The target is OVARIAN TUMOR DOMAIN-containing deubiquitinating enzyme 9-like, from the obscura group.

Target sequence: MQMEMLKIQGLLVPHYVVPIKGDGSCLFRALSFLMFNSQEQAPLVRRQIVQLVASDWHTFRTLSHDEYGNNYRSSANYLEEMSQPFCYGGYCELIAAARIYNFRFEVFRSGEMYADAGNHGRPVRRMRFTQDLSSGHFDAYVPK

Starting minibinder sequence: MTKAELKSAVHMLIKKEKENDGEFLRENPEMKGSFTKEDAIKAGLYFFKGKDEDKIREAASKFSDDDLENIRELL

Predicted structure:
């Protein structure tokens, strides 16, 4: 299991990388691992997130993006498209996850915090974000 | 860098700046009235600490007028 150092509050803190299957569900698989200790609940995680986003569309509309980087035109359009198992999730879905699970999610890129969602003081779960030529990929972190 | 990645970075920056009364938004008050592709580049460079300028400019070049107005509405 690969180990990486994360910069947290000025300190380097070792974490193990938990590899996540590299498909369109990688955010939801990473969240499934962090919440349920298994990637296999990714369809449940996706359904919960997508339903919250669609139900609170005014909050999430401008954060939501299709594969071309455009906002979805309506909550119904979002729900139809984002329910598909190979549709990538991003920052919009991470914020929704923090609301659903009442956790704080911290995303690191190259060992430094890249994004976060959720309230300080809540239990923290950490993810690894790597960029490539076509899209980003999420893996999970577990503290050493 | 994709258009979606830059849009997300700009959204994250604006959120943190508003929550913390940040210096970036204080020094760029005109963005509340109009948000341009050049503003998106400026925000992206601030978020990425001056790195990846060519990738940021390429991603910003793909912003539509709707993309820019949606960001302005967050300000």

All structures and binding outcomes here are computer predictions rather than measurements.

## Trial 1: D67Y

The starting design is the current lead. D67Y puts an aromatic ring on binder helix 6, replacing an aspartate with no lasting target contact. In our computational screen, it is predicted to weaken binding. The mutant cannot be placed reliably on the target, so the cause is unclear, and it is dropped.

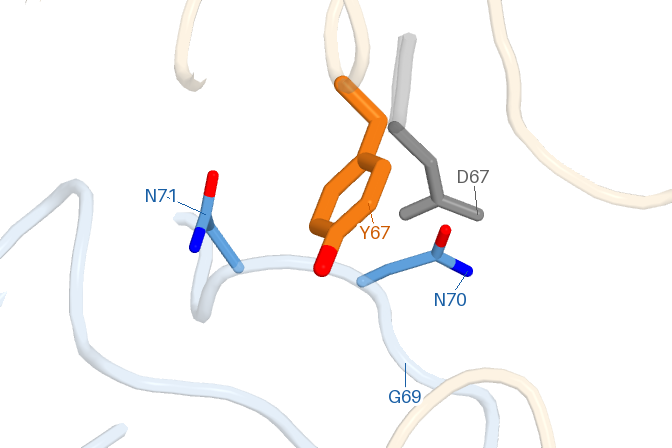
D67Y near target G69, N70 and N71, with the old side chain gray, the new one orange and target residues blue. Dashes in these pictures mark polar contacts in a single prediction; the text counts only contacts that most of the models share.

## Trial 2: A4Y and N70D

Binder A4, on helix 1, rests against target H65, while binder N70, on helix 6, touches target T62 and hydrogen-bonds to target N71. The double mutant is classed as lowering predicted affinity and is discarded. No dependable pose emerges; either the added bulk or the new charge could be responsible.

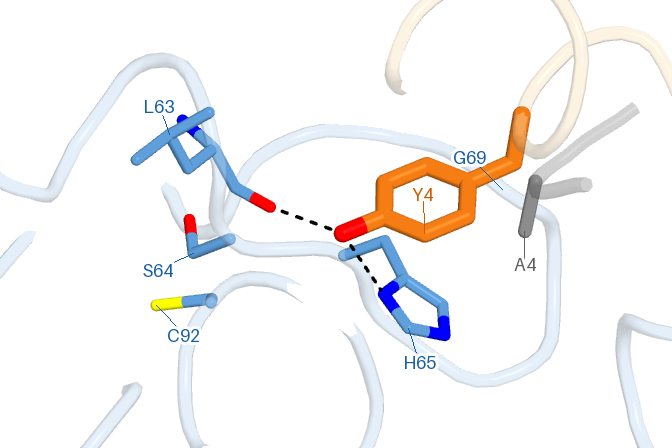
A4Y near target S64, H65 and G69.

## Trial 3: H11Y and F48Y

On helix 1, binder H11 contacts target T62 and L63 and hydrogen-bonds to the T62 backbone. On helix 4, binder F48 leans on target Y114. Predicted binding after these mutations is much improved, making this the current lead.

Binder Y11 keeps the histidine's contacts and adds target H65 and Y91, while binder Y48 meets target R109. The larger ring at position 11 may fill its site better, though neither mutation is tested alone.

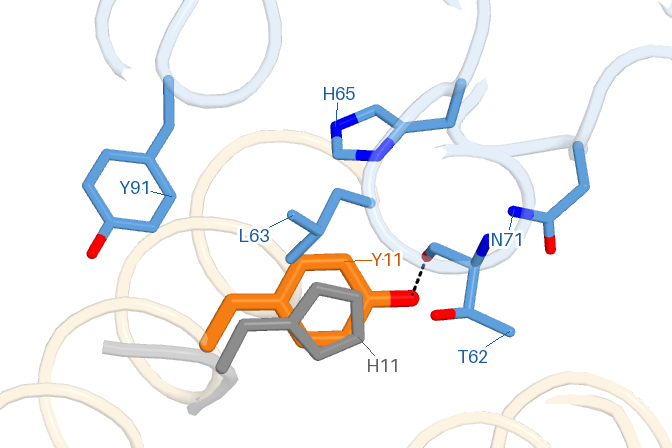
H11Y among target T62, L63, H65 and Y91.

## Trial 4: K7Q and L74F

Binder K7, on helix 1, lies against target H65 and G69, hydrogen-bonding to the G69 backbone and N71. Binder L74, on helix 6, grazes target T62 and L63. The screen predicts much weaker binding, so neither mutation stays. Binder F74 contacts target L63, but binder Q7 lacks the bond to target N71. Losing lysine's charge or reach may contribute.

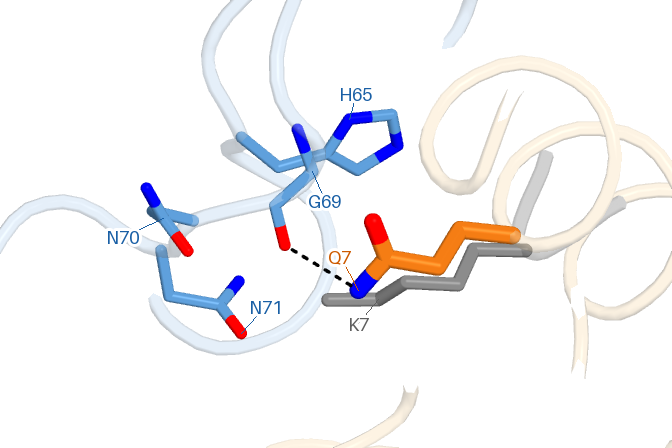
K7Q near target H65, G69 and N71.

## Trial 5: V10I and Y11F

Binder V10, on helix 1, makes no persistent target contact; its neighbor Y11 hydrogen-bonds to the target's T62 backbone amid L63, H65 and Y91. This mutant is classed as raising predicted affinity and becomes the current lead. Binder I10 stays off the interface, while F11 still meets target T62, L63 and Y91. The hydrogen bond appears dispensable, although the gain could come from either mutation.

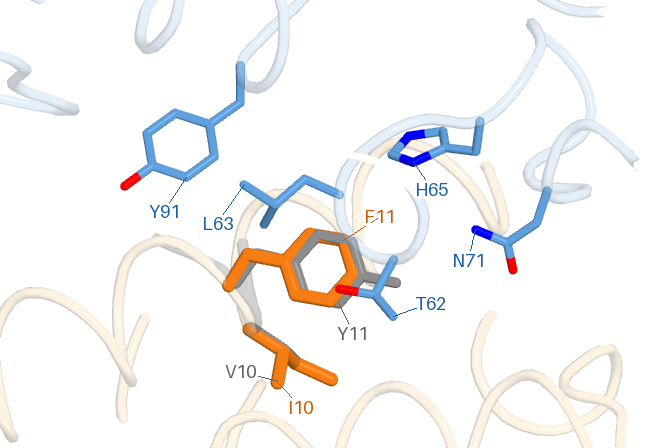
Y11F and V10I with target T62, L63 and Y91.

## Trial 6: A4R and K7S

The backbone of binder A4 now hydrogen-bonds to target H65, and binder K7 bonds to target G69 and N71. Modelled binding after these mutations falls sharply, and the current lead stands. There is no trustworthy pose, but arginine may crowd the interface, and serine may be too short to replace lysine.

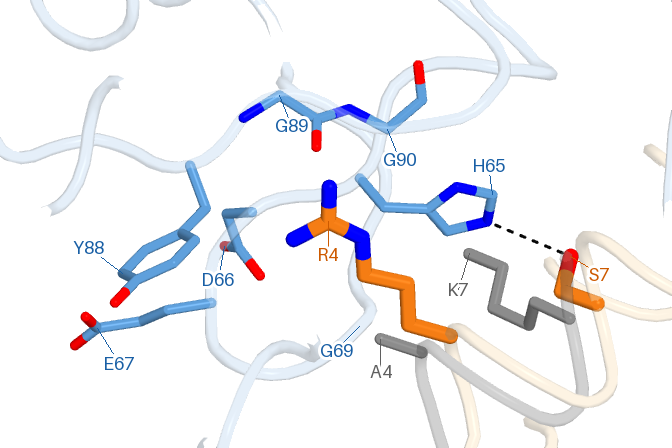
A4R and K7S near target H65, D66 and G69.

## Trial 7: K3H

Binder K3, early in helix 1, touches target G69 and hydrogen-bonds to target N70. K3H is predicted to weaken binding greatly and is rejected. Its placement is uncertain, but histidine plausibly lacks the reach and dependable positive charge that suit this target loop.

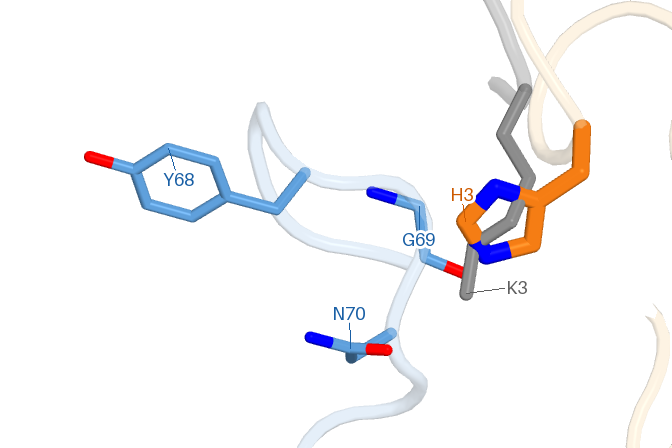
K3H beside target Y68, G69 and N70.

## Trial 8: A4L

A4L enlarges the binder alanine whose backbone bonds to target H65. The prediction classes it as strongly affinity-reducing, so alanine stays. No reliable complex forms in the model, which suggests little room for a branched side chain so near the target.

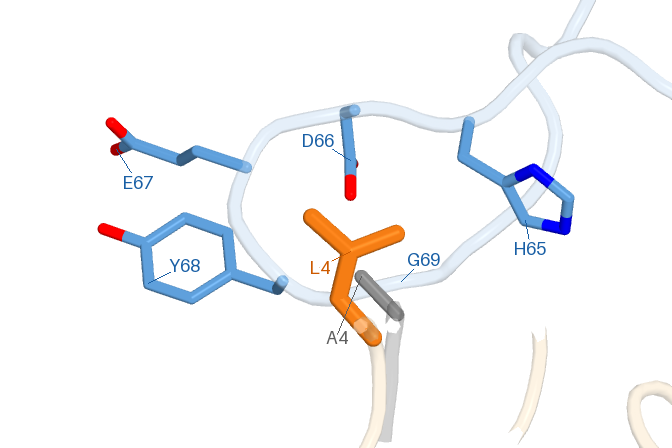
A4L beside the target loop from H65 to G69.

## Trial 9: K16R and D67L

Binder K16, on helix 1, only brushes target M113, Y114 and D116, and binder D67 skims target G69 and N71. Computed binding after the pair is greatly reduced, and both are dropped. With no credible pose to inspect, such light contacts leave the loss unexplained.

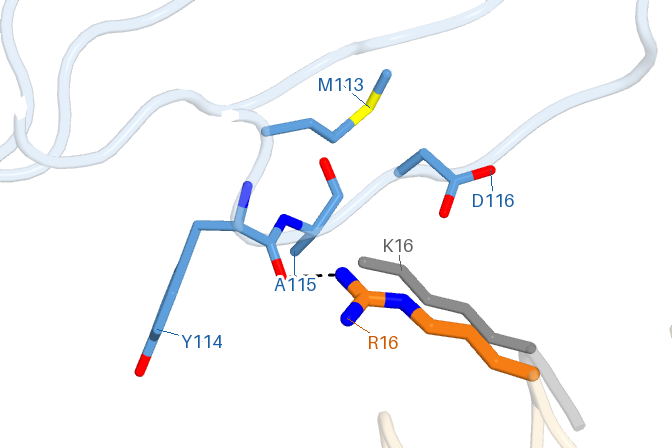
K16R near target M113, Y114 and D116.

## Trial 10: S8E and D66E

Binder S8, on helix 1, hydrogen-bonds to target H65, while binder D66, on helix 6, has no regular target partner. The screen predicts stronger binding, and both mutations enter the current lead.

Binder E8 keeps that bond, lies along target H65, G90 and Y91, and adds a hydrogen bond to the Y91 backbone. Binder E66 makes no stable contact here. The longer reach at position 8 is a plausible cause, though it is not isolated.

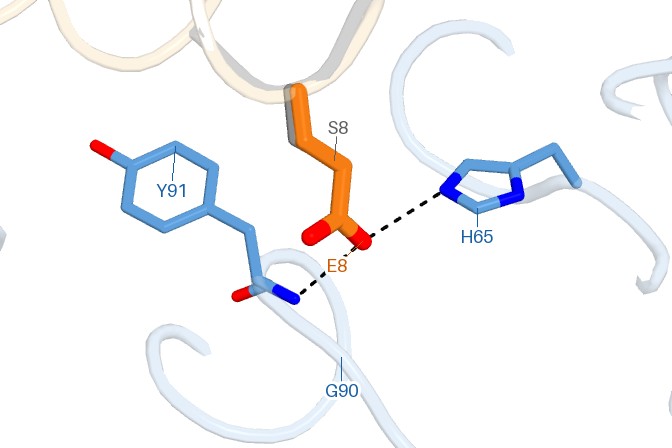
S8E with target H65, G90 and Y91.

## Trial 11: K7L and F11W

Binder K7 bonds to the target's G69 backbone, and binder F11 sits against target T62, L63 and Y91. This mutant is classed as greatly lowering predicted affinity and is set aside. Leucine cannot make lysine's side-chain hydrogen bond, and tryptophan, despite its size, loses target T62. Either could account for the decline.

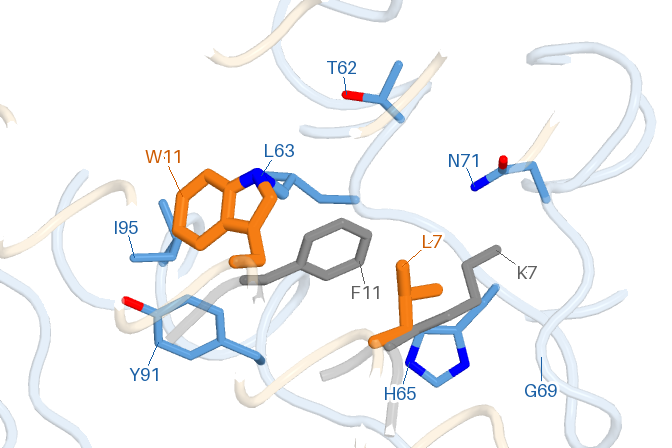
F11W and K7L with target T62, L63, G69 and Y91.

## Trial 12: N70E

Binder N70 touches target T62 and hydrogen-bonds to target N71. Predicted binding after N70E is far weaker, so asparagine is retained. The glutamate merely grazes target N71, and a salt bridge between binder K15 and target D116 disappears. A short, neutral amide seems to suit this site, consistent with the earlier pair containing N70D.

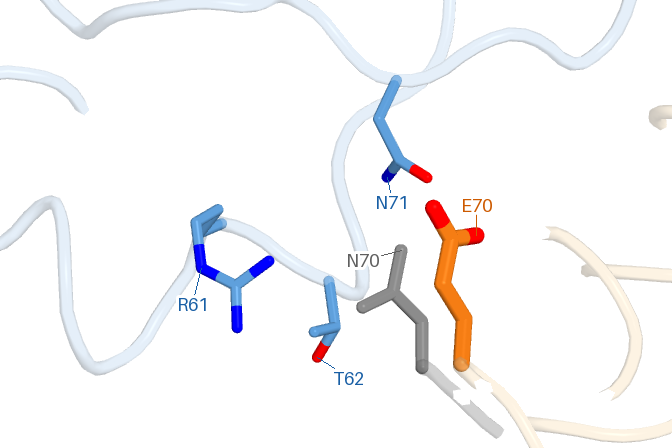
N70E near target R61, T62 and N71.

## Trial 13: K7W and K15E

Both binder lysines sit on helix 1. K7 bonds to the target's G69 backbone; K15 touches target I95 and holds target D116 through a salt bridge and a backbone hydrogen bond. The mutations are predicted to weaken binding severely, and neither is kept.

Binder W7 shifts to target T62 and H65, while binder E15 disengages. Repulsion from target D116 and the lost G69 bond may both matter.

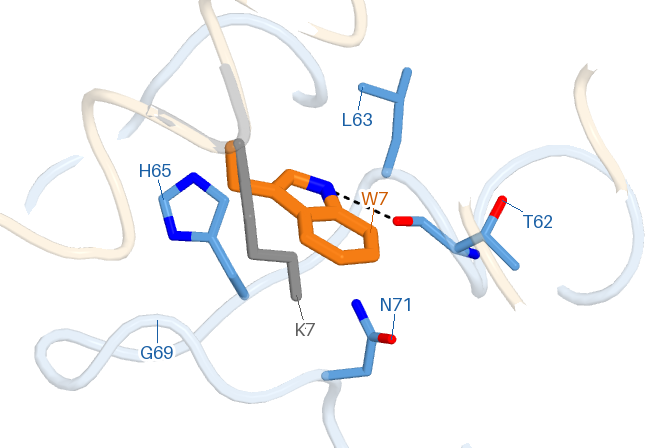
K7W among target T62, H65 and G69.

## Trial 14: E8K

E8K reverses the charge of the binder residue that hydrogen-bonds to target H65 and the Y91 backbone. Its computed classification is strongly affinity-reducing, leaving the current lead unchanged. No convincing pose is found. Lysine's side chain cannot accept hydrogen bonds, which probably makes it a poor substitute.

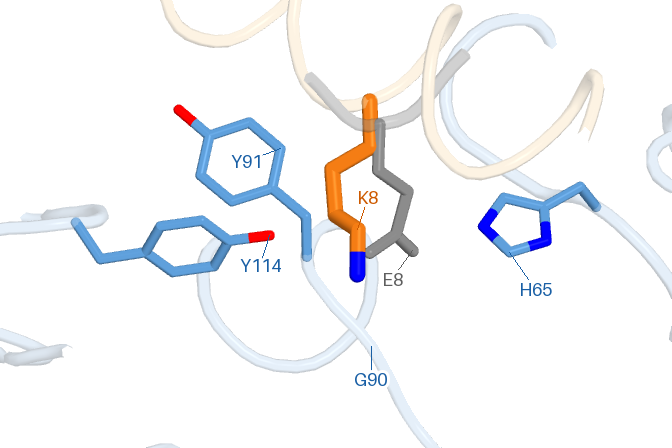
E8K near target H65, G90 and Y91.

## Trial 15: K16W and D67L

Binder K16 lightly contacts target M113, Y114 and D116, as binder D67 does target G69 and N71. Modelled binding after these mutations drops steeply, and they are discarded. Binder W16 finds no lasting partner, binder K7 switches hydrogen-bond partners, and binder N70 loses its bond to target N71. Every trial replacing binder D67 fares worse, hinting at an indirect supporting role.

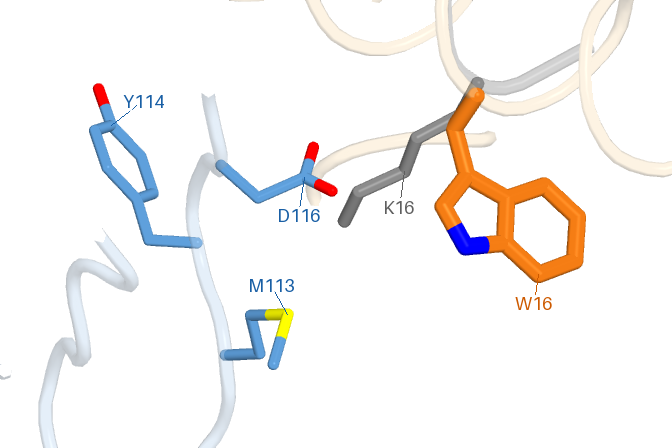
K16W near target M113, Y114 and D116.

## Trial 16: A4E

Binder A4 now sits just within reach of target H65, D66, E67 and G69. The screen predicts much weaker binding for A4E, which is rejected. The pose is unresolved. The target's acidic residues may repel glutamate, but crowding better fits the losses also seen with tyrosine, arginine and leucine here.

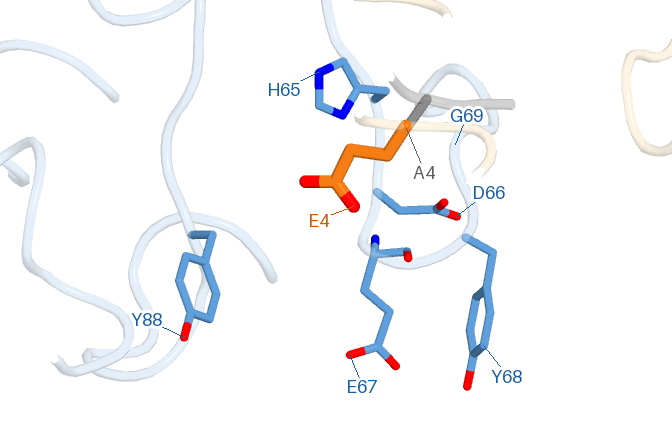
A4E beside target H65, D66, E67 and G69.

## Trial 17: F11Y and F47H

Binder F11 contacts target T62, L63 and Y91, and binder F47, on helix 4, rests on target Y114. The mutant is classed as lowering predicted affinity, so both phenylalanines stay. Binder Y11 regains the bond to target T62, but binder H47 scarcely reaches target Y114. The restored bond apparently cannot compensate for making these sites more polar.

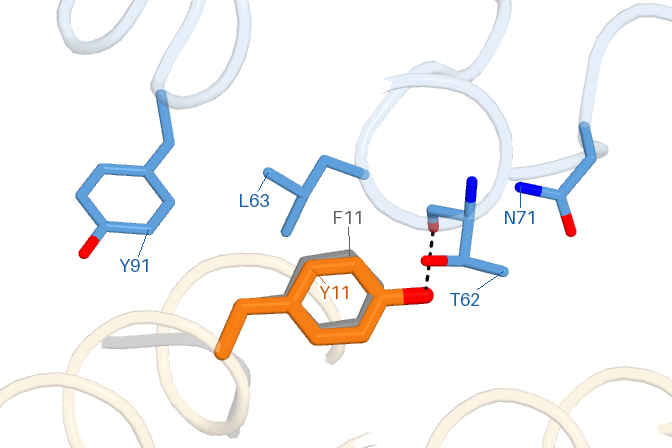
F11Y with target T62, L63 and Y91.

## Trial 18: E5L

Binder E5, on helix 1, hydrogen-bonds to target Q131. Predicted binding after E5L is improved, and it joins the current lead. Leucine settles against target F129 and Q131, suggesting that nonpolar packing is worth more here than the hydrogen bond.

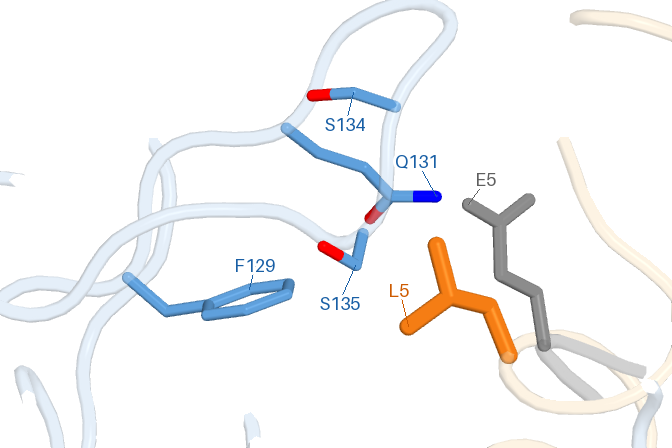
E5L near target F129, Q131, S134 and S135.

## What the predictions favor

The best design carries E5L, S8E, V10I, H11F, F48Y and D66E, and is predicted to bind far better than the start.

Final sequence: MTKALLKEAIFMLIKKEKENDGEFLRENPEMKGSFTKEDAIKAGLYFYKGKDEDKIREAASKFSDEDLENIRELL

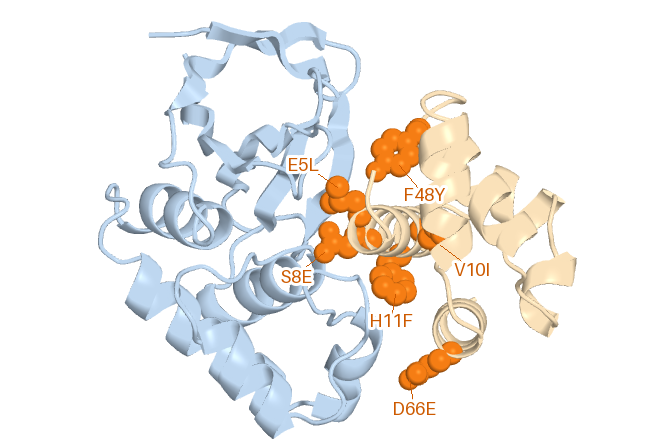
The final complex, with the target pale blue, the binder pale orange and side chains that differ from the start as orange spheres.

Binder helix 1 carries most of the modelled interface. The predictions favor leucine at position 5 against target F129, glutamate at 8 bonding to target H65 and Y91, and phenylalanine at 11 against target T62, L63 and Y91. They also favor lysines at 3, 7 and 15, reaching target N70, G69 and D116 respectively. Binder M12 adds nonpolar contact with target Y91, Y114 and A115, but is never varied.

Elsewhere, the favored design places aromatic rings at 47 and 48 against target Y114 and R109, and asparagine at 70 beside target T62 and N71. In the final model, binder K49 and E66 form salt bridges with target E112 and R73.

The clearest things to avoid in the binder are enlarging A4, putting histidine at 3, reversing the charge at 8 and placing an acid at 70. Replacing binder D67 is also disfavored, as is replacing K7, K15, K16 or F47, although the evidence for those four comes only from paired mutations.